# Shaping a nanobody against an SCP2 domain protein

The target is an SCP2 sterol-binding domain-containing protein from Candidatus Binatus sp., possibly one domain of it: MTAIADMPVRLADGSTSGLASIVQQFLEQQLADSASRRRRAGRLHGRLGLTATDYRASVTVDFRGDQIAVCDGSAEPLDASIAGTYRSLTELLQGRSNPLIEHLRGRLKVTSRLRNLFLPLRVHRLMKLARDGAR

The starting binder is a nanobody: QVQLQESGGGLVQPGGSLRLSCTASESDFIIFYMGWYRQISGKERELVARIRINSGRTDYSDSVKGRFTITRDNTKNTVYLQMNSLKRGDTAVYYCNANAYSPRGKQDIWGQGTQVTVSS

Modelled complex:
């Protein structure tokens, strides 16, 4: 089985929330122009929950190796979760903040299961912007 | 809610150039794409050019590749369409379009339209 040919990021069937769309678009944007990022994404497995606390909205990002699915709601079991205001989450998704630093500052609540402890940081590495270009 | 303000149209001779601009109002929506569609008289609206706001990646219809260039200035929330080597077949109303998102949902936003006329 080839690990990654294209790395699609898709909304799961029935997932129509604006937050799910936002997360899907940020991930797709980061992977579209970089084969290196697509390869790194292909090594990720697990479910990352994201919650915008001020909108009471949650989504799950399911890293499956050959694709990434974004679903409305909190689809247990989660390997990790990140909760905070919509603005704090969008800063994180834009690659402008570090989830560990924001957790220590109290702006994000980050939890991880031991079997996939570093999932939030590995996802953060996918989302970081290169200042010299998005390639 | 996001509003789009367009400018830059007009009358030009074949072979000439025009530059369109489109500015998005500030909002808590996130815009991932901005671009232009055009409606040639008697035809359906078609994509001309689109740019991803954060990455700068562009898409062009085949009919304008090599002649039109879309660019962005994120500090002004503005995209520009440089239209070179204009042909009579480029005569159309050009509409700025943006896809904007918030946690509450998607908003598909259109400008008022800008007439471009290529005529000798």
């Amino acid at each position: 089985m080839t690990a990654i040919a294209d790395m699609p990021v898709r909304l799961a069937d029935g997932s129509t929330s604006g937050l799910a769309s936002i997360v899907q678009q940020f991930l797709e944007q980061q992977l579209a122009d970089s084969a290196s990022r697509r390869r790194r994404a292909g090594r990720l497995h697990g479910r990352l929950g994201l919650t915008a606390t001020d909108y009471r909205a949650s989504v799950t990002v399911d890293f499956r190796g050959d694709q990434i699915a974004v679903c409305d709601g909190s689809a247990e079991p989660l390997d990790a979760s990140i909760a905070g205001t919509y603005r704090s989450l969008t800063e994180l998704l834009q690659g402008r903040s570090n989830p560990l630093i924001e957790h220590l500052r109290g702006r994000l609540k980050v939890t991880s299961r031991l079997r996939n402890l570093f999932l939030p940081l590995r996802v953060h590495r996918l989302m970081k912007l290169a200042r010299d270009g998005a390639r | 809610q996001v509003q789009l303000q367009e400018s830059g149209g007009g009358l030009v001779q074949p072979g000439g150039s025009l530059r369109l601009s489109c500015t998005a109002s500030e909002s808590d929506f996130i815009i991932f794409y901005m671009g232009w569609y055009r409606q040639i008289s008697g035809k359906e609206r078609e994509l001309v050019a689109r740019i991803r706001i954060n990455s700068g990646r562009t898409d062009y219809s085949d009919s304008v590749k090599g002649r039109f260039t879309i660019t962005r200035d994120n500090t002004k929330n503005t995209v520009y369409l440089q239209m070179n080597s204009l042909k009579r077949g480029d005569t159309a109303v050009y509409y700025c379009n943006a896809n904007a998102y918030s946690p509450r949902g998607k908003q598909d936003i259109w400008g008022q339209g800008t007439q471009v006329t290529v005529s000798s």

The site is largely helical, including target G18, S21, I22, Q25, F26, Q29, Y86 and T90, with D33 and Y55 in loops. All three of the binder's complementarity-determining regions (CDRs) reach it. Numbering is sequential along each chain.

Structures and outcomes alike are computed, and no experiment supports any statement about binding. Each design alters the parent sequence, the best one so far.

## Design 1: I53→N

Binder I53, in CDR2, has no stable target contact. Is I53→N predicted to bind more strongly than the parent sequence, or more weakly?

Result: Neither; predicted binding is about equal, and the change is dropped. The asparagine finds no steady partner either. Binder R104 loses its hydrogen bond to target Y55 at no evident cost.

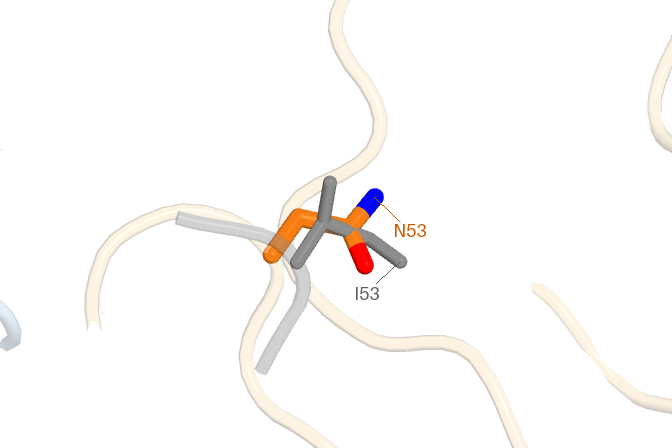
I53→N, with the old side chain gray and the new orange; target residues, blue in close-ups, are too distant to appear. In every panel, a dashed line is a polar contact in that particular model; the description keeps to bonds found in a majority of the models.

## Design 2: F32→Y/S102→A

In CDR1, F32 rests against target I22, Q25 and F26; in CDR3, S102 grazes target G18, L19, I22 and Y86. Is this variant expected to bind less well?

Result: Yes, far less well, with no reliable modelled pose. The added hydroxyl may suit a mostly hydrophobic patch poorly, but either change could be responsible.

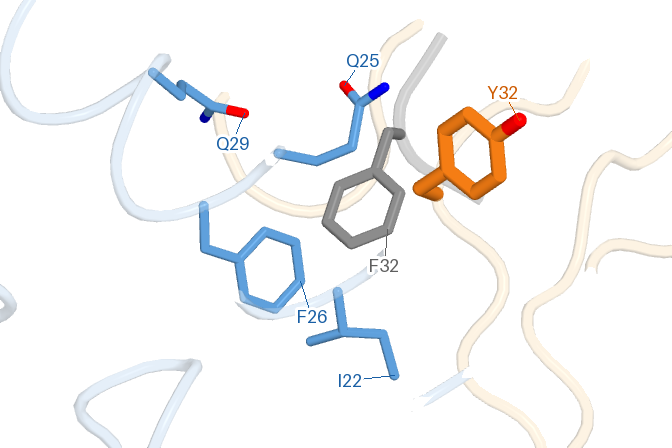
F32→Y beside target I22, Q25, F26 and Q29.

## Design 3: S102→N

Binder S102, skimming target G18, L19, I22 and Y86, now changes alone. Is asparagine likely to reinforce the interaction?

Result: Yes, predicted binding improves, and this becomes the parent sequence. N102 additionally brushes target Y55. Binder N54 and Y101 gain hydrogen bonds to target Q29 and Q25 respectively, while binder R104 loses its own. The benefit may come indirectly, through how the loops settle.

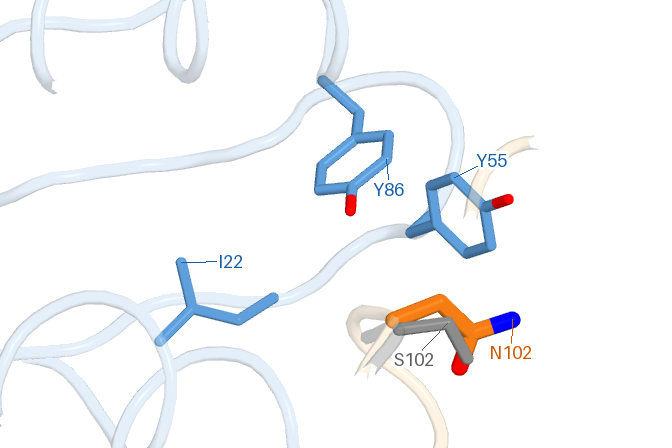
S102→N beside target I22, Y55 and Y86.

## Design 4: Y101→W/N102→Y

In CDR3, Y101 lies against target S21, I22 and Q25, hydrogen-bonding to the last, while binder N102 makes only light contacts. Do larger side chains hurt predicted binding?

Result: Yes, severely, and no dependable pose emerges. Together, the two bulky groups may crowd this stretch of the loop.

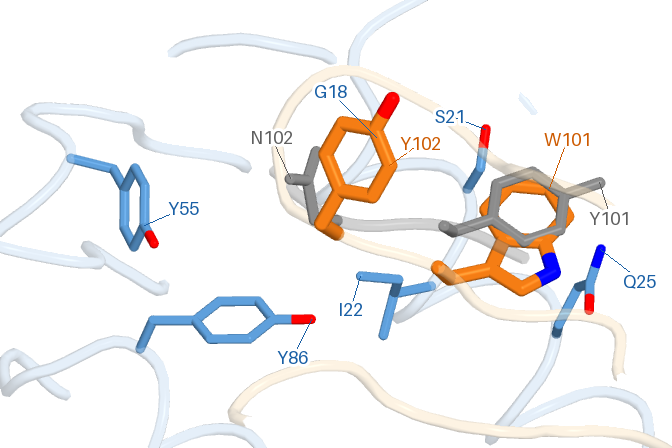
Y101→W/N102→Y among target G18, S21, I22, Q25, Y55 and Y86.

## Design 5: D28→Y/R52→I

In CDR1, D28 hydrogen-bonds to target Y55 and meets target Y86 through packing and a backbone hydrogen bond. In CDR2, R52 grazes target Q29. How do these changes affect predicted recognition?

Result: Recognition suffers greatly, and the binder cannot be placed confidently. Losing the aspartate's hydrogen bond is one possible cause, though two charged groups disappear at once.

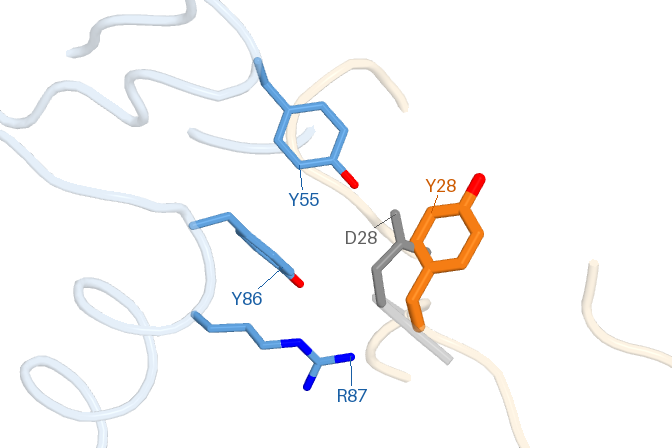
D28→Y near target Y55, Y86 and R87.

## Design 6: Y101→E/G105→L

Binder Y101 covers target S21, I22 and Q25, and G105, also in CDR3, just reaches target G18. Do we expect a stronger binder or a weaker one?

Result: A weaker one is predicted. E101 hydrogen-bonds to target S21 and Q25 and still meets I22; binder L105 has no lasting contact. A backbone hydrogen bond appears between binder F32 and target Q29, while that between binder D28 and target Y86 disappears. Polar contacts may be a poor replacement for the tyrosine's fit.

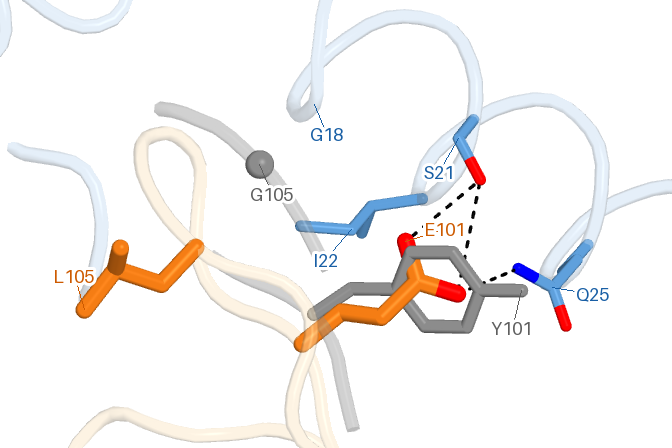
Y101→E/G105→L with target G18, S21, I22 and Q25.

## Design 7: I30→W/F32→K

In CDR1, I30 sits against target F26 and T90, and binder F32 against target I22, Q25, F26 and Q29. Does this variant bind less well in the prediction?

Result: Yes, much less well. W30 reaches target I22 and F26 but leaves T90. Binder K32 only skims target Q25, with which binder Y101 loses its packing and hydrogen bond. A charge probably suits this greasy patch badly, although the tryptophan may contribute.

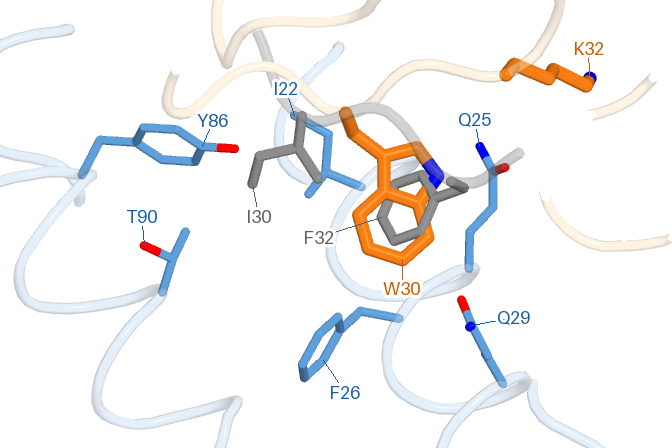
I30→W/F32→K facing target I22, Q25, F26, Q29, Y86 and T90.

## Design 8: D28→Y/R104→N

Binder D28 hydrogen-bonds with target Y55 and Y86, and R104, in CDR3, leans on target Y55. Are these changes likely to reinforce the interaction?

Result: No, they are predicted to undermine it badly. Binder Y28 keeps only the backbone bond to target Y86, and binder N104 still meets target Y55. Binder Y101 gains a backbone bond to target Y86, but binder N54 loses its bond to target Q29. Both designs containing D28→Y fare poorly, which suggests that the aspartate matters without isolating it.

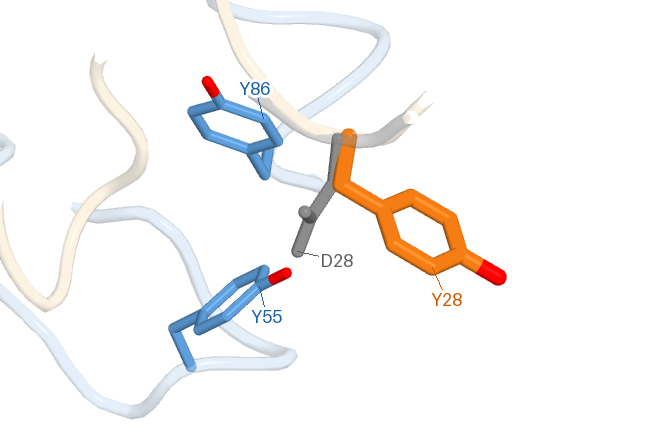
D28→Y beside target Y55 and Y86.

## Design 9: I53→N/N54→Y

In CDR2, I53 has no steady partner, while N54 touches and hydrogen-bonds to target Q29. Does this pair hurt predicted binding?

Result: No, it helps, and both changes enter the parent sequence. Y54 lies against target F26 and Q29, with a backbone hydrogen bond to Q29 and a hydrogen bond to target Q94. Target Q29 also gains a backbone bond with binder F32, packing from binder S55 and a light touch from binder N53, while binder Y101 releases target Q25. Since I53→N alone is neutral, the tyrosine probably supplies the gain by extending the covered surface.

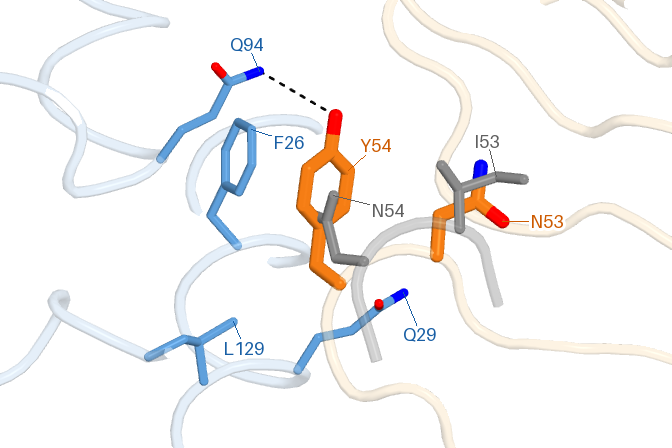
I53→N/N54→Y with target F26, Q29, Q94 and L129.

## Design 10: T58→A

Binder T58, in CDR2, makes no persistent target contact. What does alanine do to recognition?

Result: Predicted recognition looks essentially the same, and the parent sequence stays. A58 also lacks a steady partner, so the threonine side chain probably contributes little.

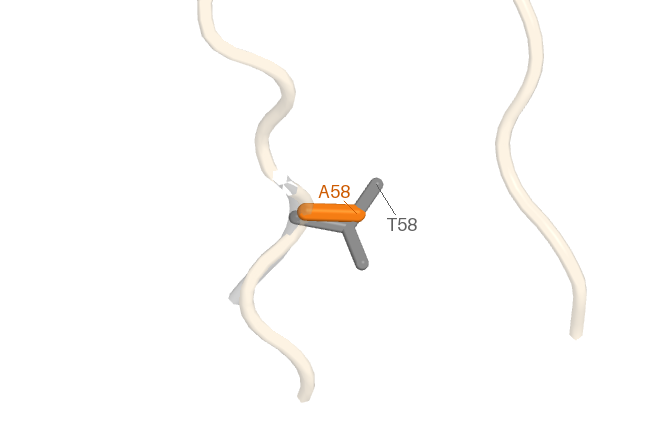
T58→A, with no target residue near enough to draw.

## Design 11: Y33→G/N102→Y

Binder Y33, in CDR1, brushes target Q25 and Q29; binder N102 brushes target G18, L19, I22 and Y86. Which describes the variant better, stronger or weaker?

Result: Far weaker, by prediction. G33 has no steady contact, and Y102 keeps the same faint ones. Binder D28 exchanges its hydrogen bond to target Y55 for a salt bridge with target R87. Glycine may loosen CDR1, or tyrosine may displace CDR3.

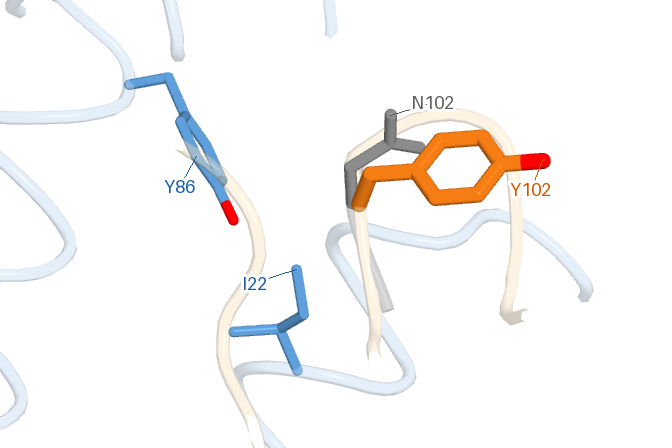
N102→Y beside target I22 and Y86.

## Design 12: F32→G/Y54→T

Binder F32 and Y54 both press on target F26 and form backbone hydrogen bonds with target Q29. Is the variant expected to bind less well than the parent sequence?

Result: Yes, by a wide margin, with no trustworthy modelled pose. Removing both rings probably strips away much of the hydrophobic packing.

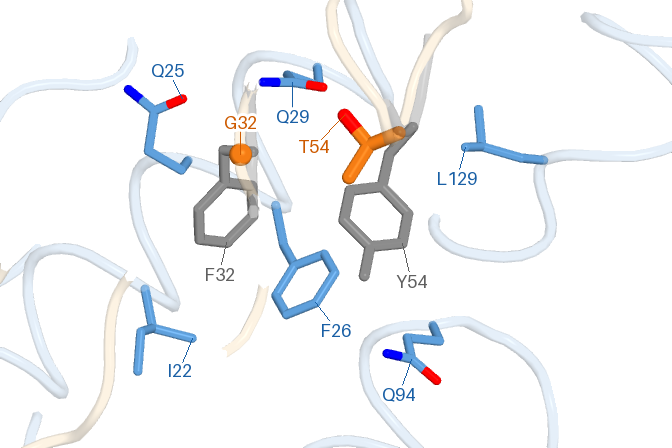
F32→G/Y54→T, laid onto the parent sequence's pose, with target I22, Q25, F26, Q29 and Q94.

## Design 13: F32→L/P103→Y

Binder F32 covers target I22, Q25 and F26. In CDR3, P103 nestles against target Y55 and Y86 and bonds backbone to backbone with target G18 and L19. Is the interaction likely to be reinforced?

Result: No, it is predicted to weaken greatly. L32 loses target I22. Y103 keeps the packing but loses the bond to target L19, and target Y55 loses its bond with binder D28 and its packing with binder R104. Shape seems to matter beyond hydrophobicity, though the two effects cannot be separated.

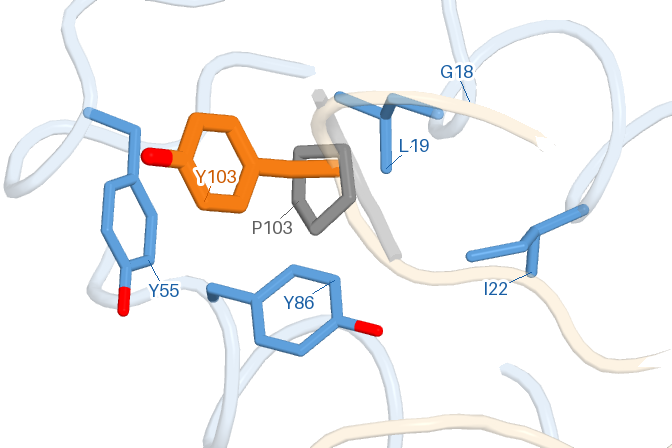
P103→Y among target G18, L19, I22, Y55 and Y86.

## Design 14: Y54→H/R104→F

Binder Y54 engages target F26, Q29 and Q94, while binder R104 rests on target Y55. Do these changes hurt predicted binding?

Result: Yes, they hurt. H54 touches the same three residues but trades the hydrogen bonds to target Q29 and Q94 for one to Q30. Binder F104 still rests on target Y55. The smaller histidine ring may anchor CDR2 less well, or the arginine may be missed.

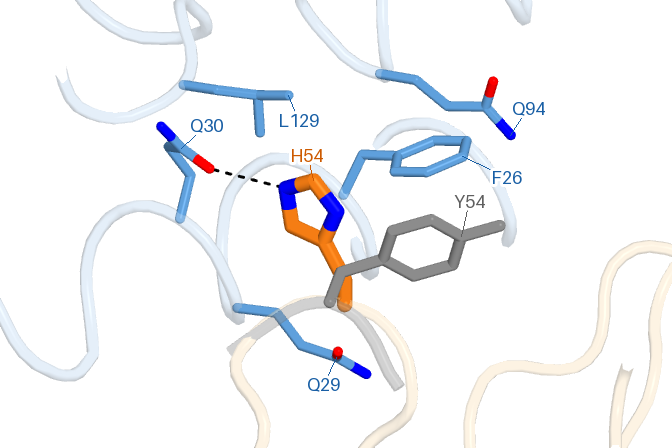
Y54→H with target F26, Q29, Q30, Q94 and L129.

## Design 15: D28→L/Y101→R

Binder D28 hydrogen-bonds with target Y55 and Y86, and binder Y101 lies on target S21 and I22. How might recognition respond?

Result: Predicted recognition suffers. L28 retains only the backbone bond to target Y86. Binder R101 hydrogen-bonds to target S21 and lies along I22 and Q25, and binder R57 gains packing against target D33. These additions apparently cannot offset losing the carboxylate, the ring or both.

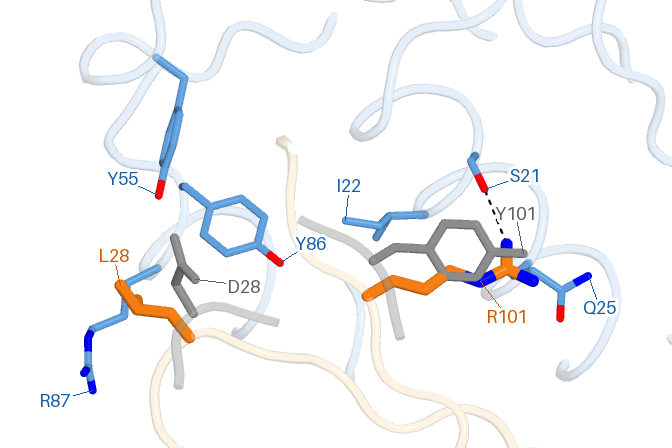
D28→L/Y101→R near target S21, I22, Q25, Y55, Y86 and R87.

## Design 16: M34→R/N99→L

Neither M34, in CDR1, nor N99, in CDR3, holds a steady target contact. Is this variant a stronger binder or a weaker one?

Result: A stronger one is predicted, and it becomes the parent sequence. Neither new residue steadily touches the target, so the contacts do not explain the gain.

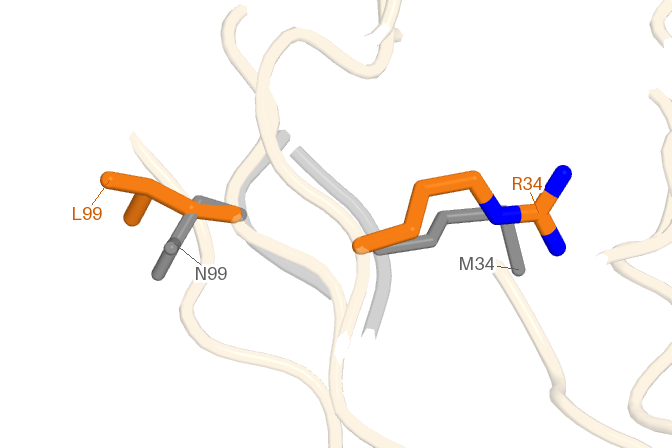
M34→R/N99→L, with no target residue close enough to show.

## What the target asks of a binder

The best design overall carries M34→R/I53→N/N54→Y/N99→L/S102→N. Its modelled interface is confident, and its predicted binding is far better than the starting nanobody's.

Its sequence is: QVQLQESGGGLVQPGGSLRLSCTASESDFIIFYRGWYRQISGKERELVARIRNYSGRTDYSDSVKGRFTITRDNTKNTVYLQMNSLKRGDTAVYYCNALAYNPRGKQDIWGQGTQVTVSS

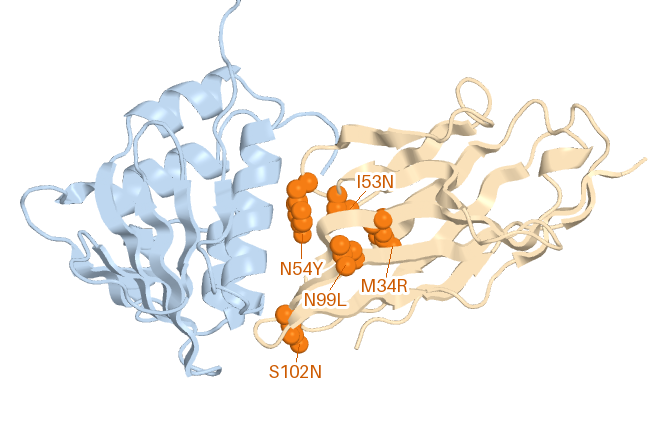
The final complex, target pale blue and binder pale orange, with side chains that differ from the start as orange spheres.

The predictions favor hydrophobic cover over target I22 and F26, supplied by the binder's branched I30 and aromatic F32, Y54 and Y101. Binder F32 and Y54 also form backbone hydrogen bonds with target Q29, against which binder S55 rests. Around target Y55 and Y86, the favored binder has a short hydrogen-bond acceptor at D28, a compact proline at 103 whose backbone bonds to target G18, and the long side chain of R104. Asparagine is preferred at binder position 102, as is the R34/L99 pair, despite little or no direct contact.

The predictions argue against replacing binder D28, F32 or Y101, shrinking binder Y54, or placing tyrosine at 102. Each of these warnings comes from paired changes, so the share of any single residue remains an inference.